Fitting a helical minibinder to a bacterial STAS domain

This site on a bacterial STAS domain-containing protein asks a binder to cover exposed methionine, isoleucine and phenylalanine side chains while also accommodating the serines and aspartates beside them. Nonpolar surface gains from burial, whereas polar groups need water or a partner. All structures and binding outcomes here come from computational prediction, and none has been measured.

The target sequence is: MEQQFTLTSEVRNDCLIITTTGYVNNVGGEKIAQEFSRHFEGGTKKVIVNLAQSKVVNSIGMSFLIDIVDQLNDVGGKMVFTDLDSAVDKMLSIMGLFQFAGKAKNVDDALASLASEK

The starting 94-residue minibinder is: SSEEVDELVEEFQDIIDQLIDRIRRAGSSRSIRFFKALRNQGPNFPRDQADDVREYVEALRRIADDIPDDFNVWSLLRKVFSAVEAFSERITRR

Predicted complex (target, then binder):
């Protein structure tokens, strides 16, 4: 029996906060991208992705996250990942993703980091 | 050995440069920044796991050699990231 991927989102301090539960694969990655796109079209430039309940991200799910990071960087925005499992942290590090996205322990730290970016 | 990994780093970076050139010739700049970042991780390859580094570099070589003339950049990215995932699992071991 496969666990269902879910997400929730909220806007705080002009930051879109997406919190996920479950496996970030092609289904999860696409759902994240869809939620992002709804807010990006409205001008959102700061995104936090809380992965506390997503212990696994495969390469397909990763490609969706990378696309979001790229779109944000093209408009001077930024993504910050929070609550990373050590395996996910290592994979993102090997890819060099943290040269273009932030990492924070939790959402509050990510909000503080994004406030200081300007 | 450390010398073997140094040579693999050089080959890795050459492969990534080829991928960047291919993406540029296709008229796309979207993914180049992430391939440059990936290139910059070569010096961090573990010197005591040369077999794992070699398998990673060989997987990337096969991806680069097999790119069709009408390739899709996202399909290429997904193949590269799949190789990264496999490498990460081999050098991390749960």
């Amino acid at each position: 029996m496969e666990q269902q991927f879910t997400l929730t989102s909220e806007v705080r301090n002009d930051c879109l906060i997406i919190t996920t539960t479950g496996y970030v694969n092609n289904v999860g990655g696409e759902k994240i991208a869809q939620e992002f796109s709804r807010h990006f079209e409205g001008g959102t430039k700061k995104v936090i992705v809380n992965l506390a309940q997503s212990k696994v991200v495969n390469s397909i799910g990763m490609s969706f996250l990378i696309d979001i990071v790229d779109q944000l960087n093209d408009v001077g925005g930024k993504m910050v990942f929070t609550d990373l499992d050590s395996a996910v942290d290592k994979m993102l590090s090997i890819m060099g993703l943290f040269q273009f996205a932030g990492k924070a322990k939790n959402v509050d730290d990510a909000l503080a980091s994004l406030a200081s970016e300007k | 050995s450390s010398e073997e990994v140094d040579e693999l780093v050089e080959e890795f970076q050459d492969i990534i440069d080829q991928l960047i050139d291919r993406i540029r010739r296709a008229g796309s700049s979207r993914s180049i920044r992430f391939f440059k970042a990936l290139r910059n991780q070569g010096p961090n390859f573990p010197r005591d796991q040369a077999d794992d580094v070699r398998e990673y570099v060989e997987a990337l070589r096969r991806i680069a050699d097999d790119i069709p003339d009408d390739f899709n950049v996202w399909s290429l990215l997904r193949k590269v990231f799949s190789a990264v995932e496999a490498f990460s699992e081999r050098i991390t071991r749960r």

The binder faces the target with helix 2, helix 4 and adjoining loops. Each candidate is made from the best design so far, called the reference, and compared with it.

The first candidate is S31F, in the loop before helix 2, where the serine has no steady target contact. Predicted affinity increases greatly, and S31F is carried forward. The ring lies against target D67, while binder R33 gains contacts with target N73 and the D70 backbone, and binder F34 trades several contacts for one with target M95. The ring probably adds buried surface and helps seat its neighbors.

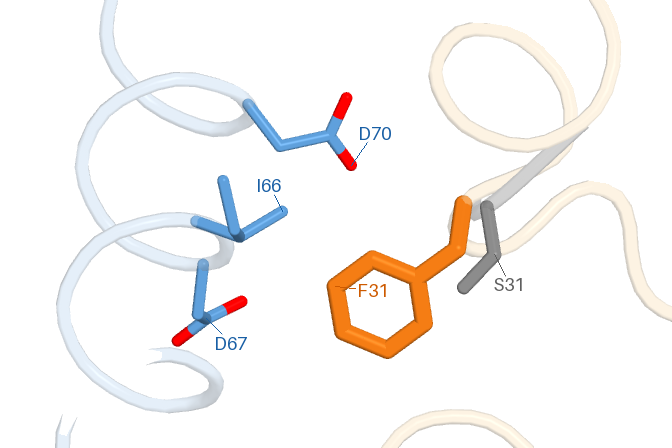
S31F beside target I66, D67 and D70, with the old side chain gray, the new one orange and target residues blue. The close-ups each come from a single predicted structure, whose polar contacts are dashed; only those that persist from model to model count as bonds in the text.

V84A+F87D alters helix 4, where the valine touches target I94 and M95 and the phenylalanine touches I94. This is a far poorer predicted binder. A84 reaches only M95 and D87 has no steady partner. Uncovering I94 is a likely cause, although the two replacements cannot be separated.

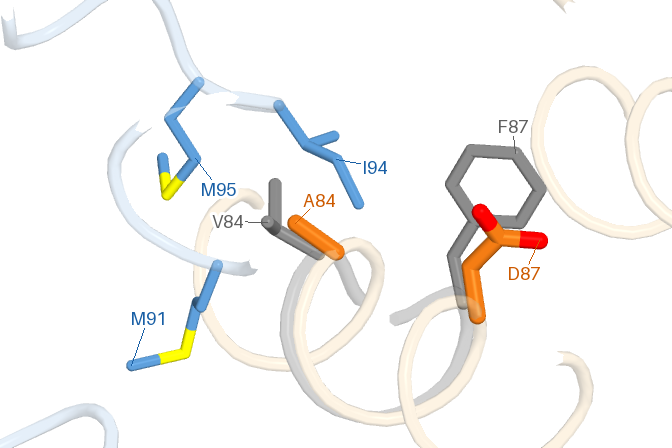
V84A+F87D with target M91, I94 and M95.

F87E changes only the ring that rests on target I94. It is computed to be unfavorable. The glutamate makes no lasting contact, which suggests that a charged side chain cannot replace the nonpolar cover over this isoleucine.

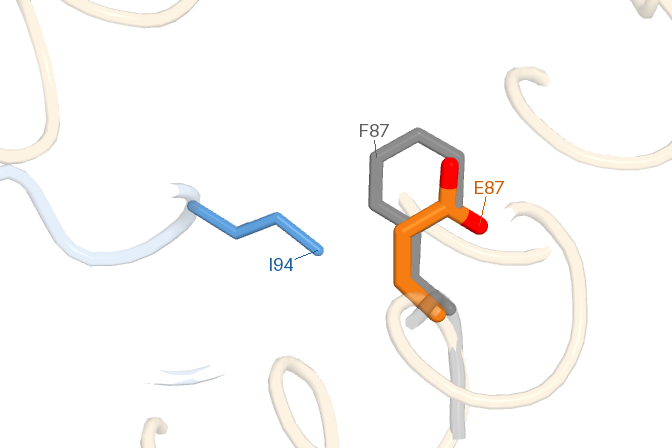
F87E next to target I94.

F81Q replaces a central helix 4 residue that touches target S59, M62, S63, I66 and M95. Predicted affinity decreases sharply. The glutamine keeps S59, M62 and M95 and hydrogen bonds to S63, but it loses I66, and binder R78 loses its own bond to S63. Burying an amide between methionines probably costs more than the new bond returns.

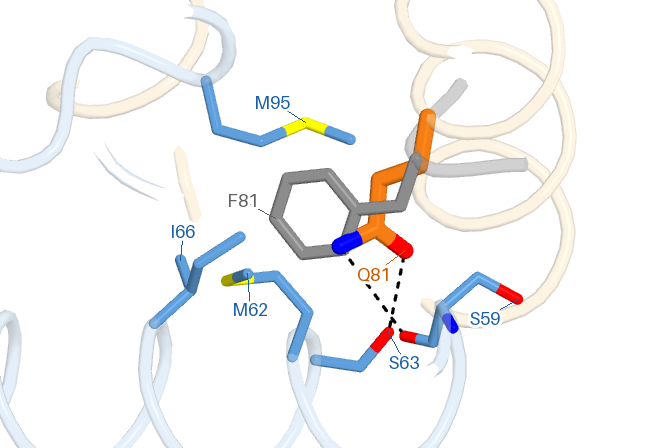
F81Q among target S59, M62, S63, I66 and M95.

F31L+L38Q changes the loop ring on target D67 and a helix 2 leucine on target M95. The pair is predicted to be very harmful. L31 shifts to target D70, adding a backbone hydrogen bond, and Q38 still touches M95, while binder R78 and V84 lose target S63 and I94, respectively. Either the missing ring or the polar group against methionine could be responsible.

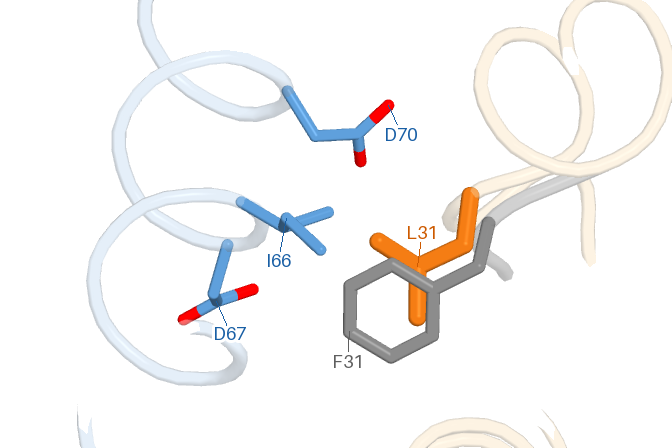
F31L near target I66, D67 and D70.

F31Q replaces the same ring on target D67, this time alone. The result is a much poorer predicted binder. The glutamine only grazes target D70, and contacts elsewhere with target N73, F64 and S63 weaken or vanish. Despite the acidic surroundings, a broad ring seems to suit position 31 better than a flexible polar chain.

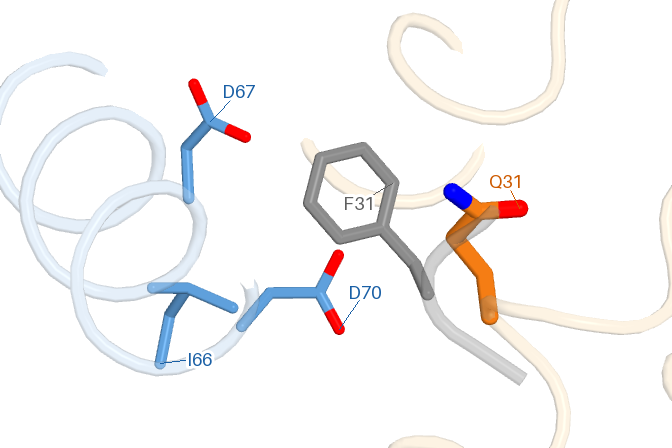
F31Q with target I66, D67 and D70.

In L77I+R78Y, both original helix 4 residues touch target S63, with the arginine hydrogen bonding to it and also resting on target I60. Predicted affinity decreases. I77 hardly reaches S63, and Y78 lies against I60 and S63 without the hydrogen bond. A looser fit around the serine, from either replacement, may explain this.

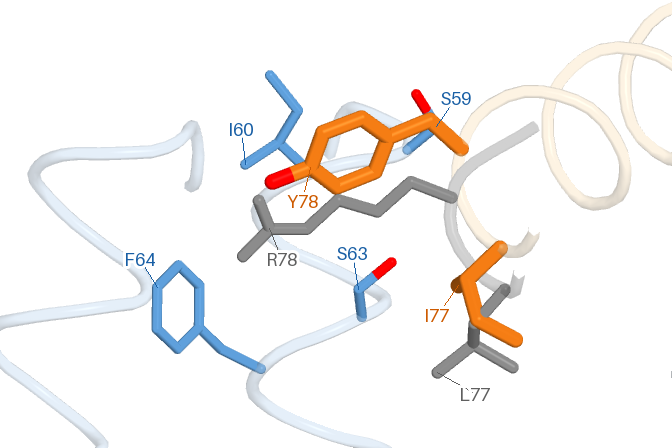
L77I+R78Y facing target S59, I60, S63 and F64.

F81W+E85A changes the central phenylalanine, which spans target S59 to I66 and touches M95, along with a glutamate that leans on target M91. The combination is computed to be unfavorable. W81 picks up M91 but gives up S63 and I66, A85 scarcely meets M91, and binder R78 loses S63. The indole may be too bulky, though the alanine could also contribute.

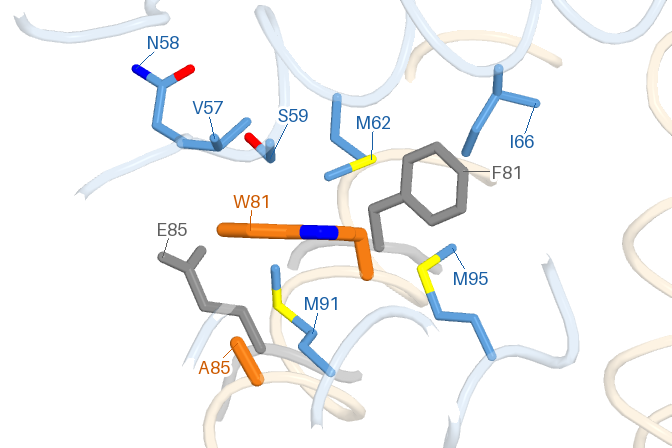
F81W+E85A with target V57, N58, S59, M62, I66, M91 and M95.

S88R lengthens a helix 4 serine that only brushes target K90, M91 and I94. It is predicted to be harmless but no real help, so the reference stands. The arginine lies against all three and target A87, while binder R78 loses its hydrogen bond to target S63. Placing a positive charge near K90 may offset the added contact.

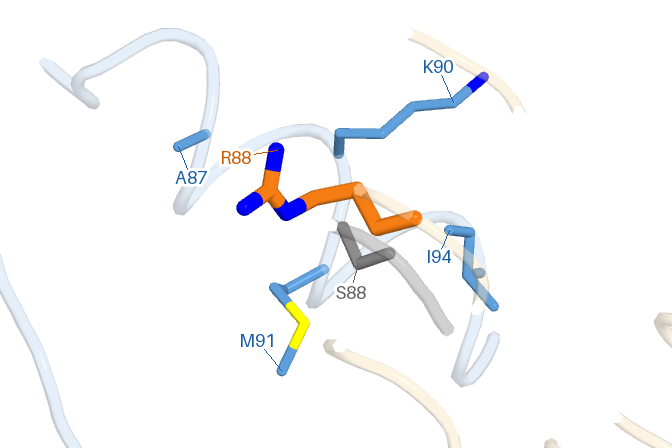
S88R beside target A87, K90, M91 and I94.

R78K+E85K replaces the arginine on target I60 and S63 and the glutamate on target M91. This candidate is a poorer predicted binder. K78 retains only I60, K85 touches M91 and target N58, and binder A37 and N40 lose hydrogen bonds to target Q99. The lost bonds or the charge reversal at 85 might account for it.

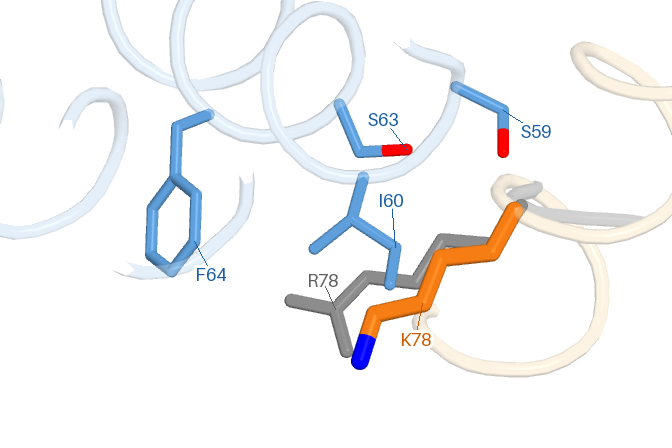
R78K with target S59, I60, S63 and F64.

N40I+R78Y changes two hydrogen bonding residues, the helix 2 asparagine paired with target Q99 and the arginine paired with target S63. Together they are predicted to be harmful. I40 makes only glancing contact with Q99, and Y78 touches just target I60. Both polar partners lose their bonds, a plausible reason for the decline.

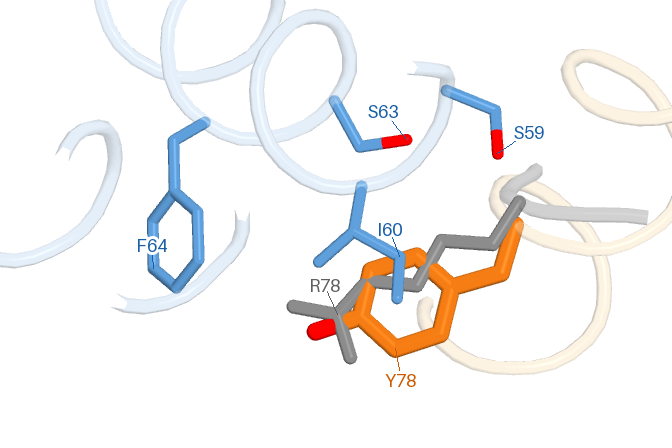
R78Y near target S59, I60, S63 and F64.

R78V+R93S replaces that same arginine on target I60 and S63, plus one in the binder's tail with no steady contact. Predicted affinity increases, and both replacements enter the reference. V78 merely skims target S59, I60 and S63, and S93 stays free. Binder S82 gains a hydrogen bond to S59, but the bonds to target Q99 disappear. The contacts do not readily explain the gain, though they show that the arginine's bond to S63 is dispensable.

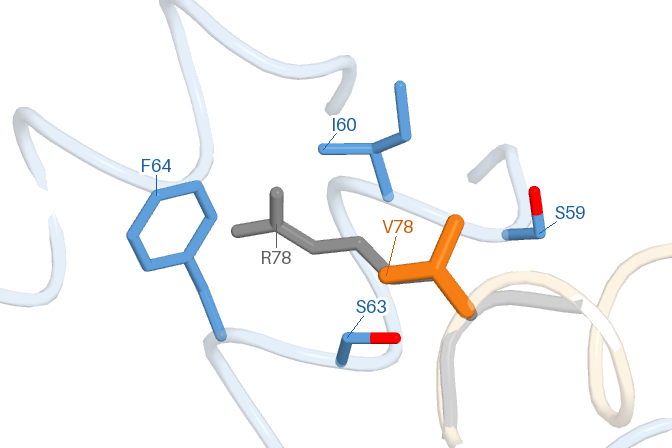
R78V opposite target S59, I60, S63 and F64.

R30I+F34L changes a loop arginine that forms a salt bridge with target D67 and a helix 2 ring that, in this reference, touches target I66, V69, D70, L97 and F100. It is computed to be strongly unfavorable. No reliable placement of the binder emerges, so new contacts cannot be described. Losing the charge pair, the ring's reach or both may be the cause.

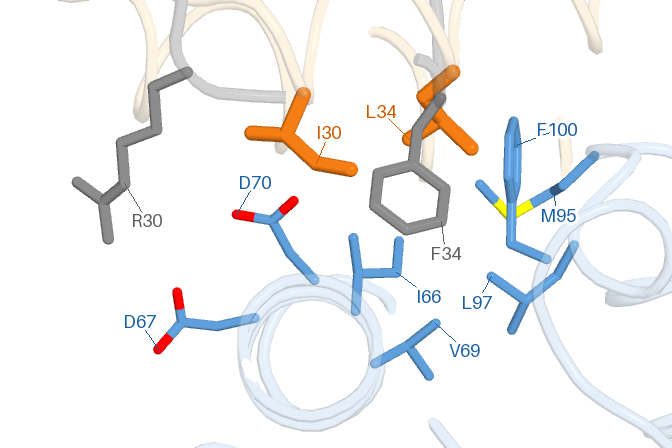
R30I+F34L with target I66, D67, V69, D70, M95, L97 and F100.

S82V+I91V replaces the serine bonded to target S59 and an isoleucine, just past helix 4, lying on target K90 and I94. Predicted affinity is essentially unchanged, and the reference stays. V82 barely reaches S59, and V91 has a backbone hydrogen bond to K90. Restored bonds from helix 2 to target Q99 may balance the lost contacts.

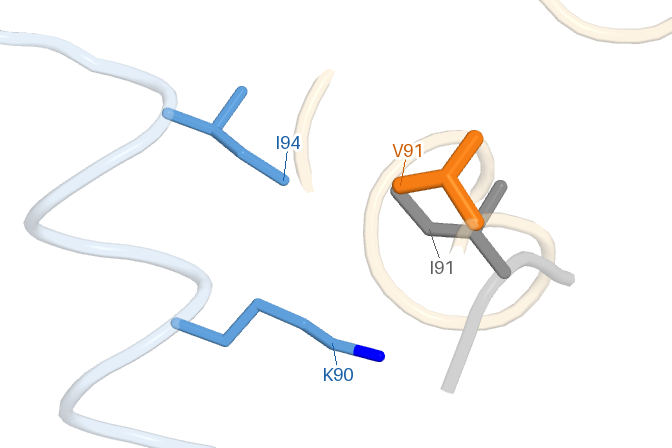
I91V next to target K90 and I94.

S88Y puts a ring in place of the serine, which now touches target M91. This is a far poorer predicted binder. The tyrosine contacts target A87, K90, M91 and I94, but binder V84 loses I94. Since arginine is tolerated here in an earlier reference, the trouble may be the ring's rigidity more than size alone.

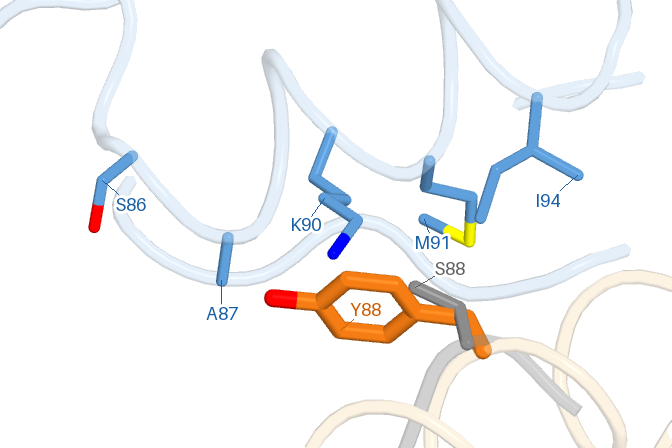
S88Y among target S86, A87, K90, M91 and I94.

F81K exchanges the ring on target S59, M62, S63, I66 and M95 for lysine. Predicted affinity decreases steeply, and the complex has no dependable modelled arrangement. A charge buried beside the methionines would probably be costly to strip of water.

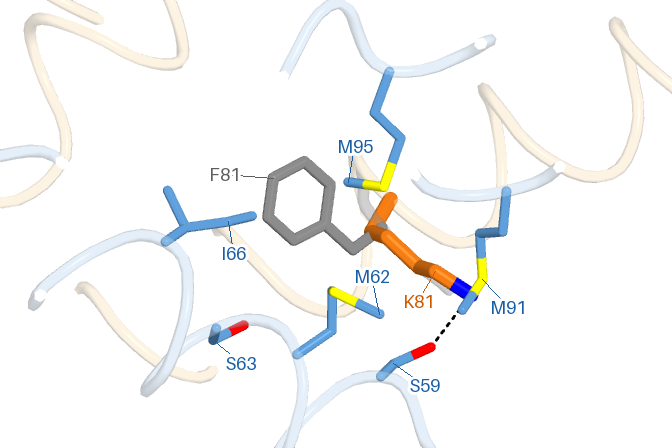
F81K with target S59, M62, S63, I66, M91 and M95.

N40S+F81V changes the asparagine, now only lightly touching target Q99, and the same central ring against the target methionines. The pair is computed to be highly favorable and becomes the reference. S40 hydrogen bonds to Q99, V81 keeps target S59, M62 and M95, and binder L77 takes over target I66, although binder S82 and S88 lose contacts. A compact nonpolar residue may let helix 4 settle without burying a polar group, but neither replacement is tested alone.

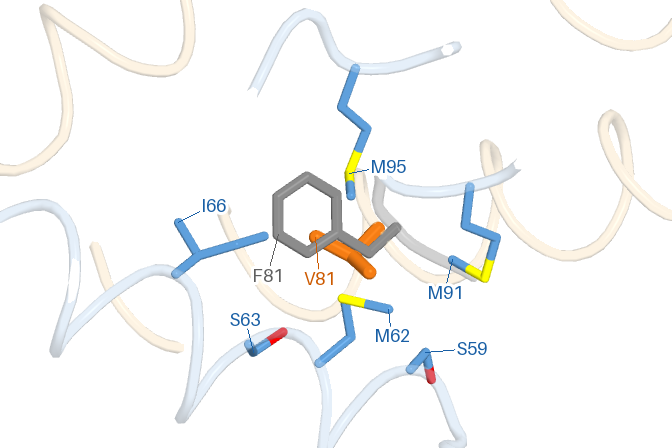
F81V facing target S59, M62, S63, I66, M91 and M95.

The best design overall is therefore S31F+N40S+R78V+F81V+R93S, a far better predicted binder than the start, with a confidently modelled interface. Its sequence is: SSEEVDELVEEFQDIIDQLIDRIRRAGSSRFIRFFKALRSQGPNFPRDQADDVREYVEALRRIADDIPDDFNVWSLLVKVVSAVEAFSERITSR

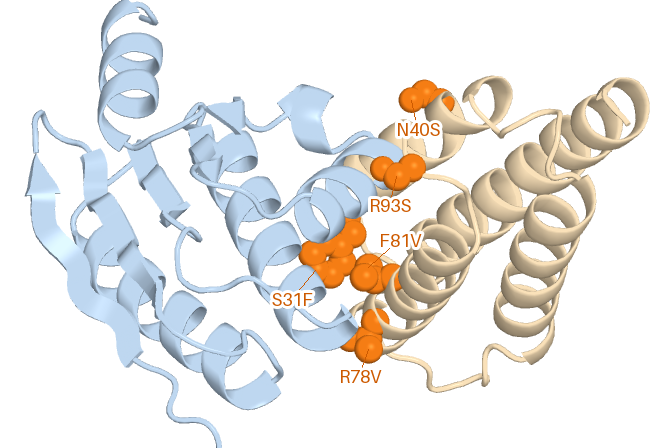
The whole final complex, with the target pale blue, the binder pale orange and side chains that differ from the start as orange spheres.

The predictions favor nonpolar cover over target M62, I66, I94 and M95, supplied by binder F34, L38, L77, V81, V84, F87 and I91. Position 81 does best with valine, in company with S40 bonding to target Q99, and it also accepts phenylalanine. Along the target's acidic edge, the favored design has a ring at 31 over D67 and D70, with binder R30 and R33 forming salt bridges to D67, D70 and D74. At 78, valine accompanies a gain, whereas tyrosine and lysine appear only in poorer predicted binders, always alongside another replacement.

The predictions argue against polar or charged residues at 81, acids at 87, glutamine at 31 and tyrosine at 88. They favor side chains that fit the target's hydrophobic patch over those that simply touch more residues.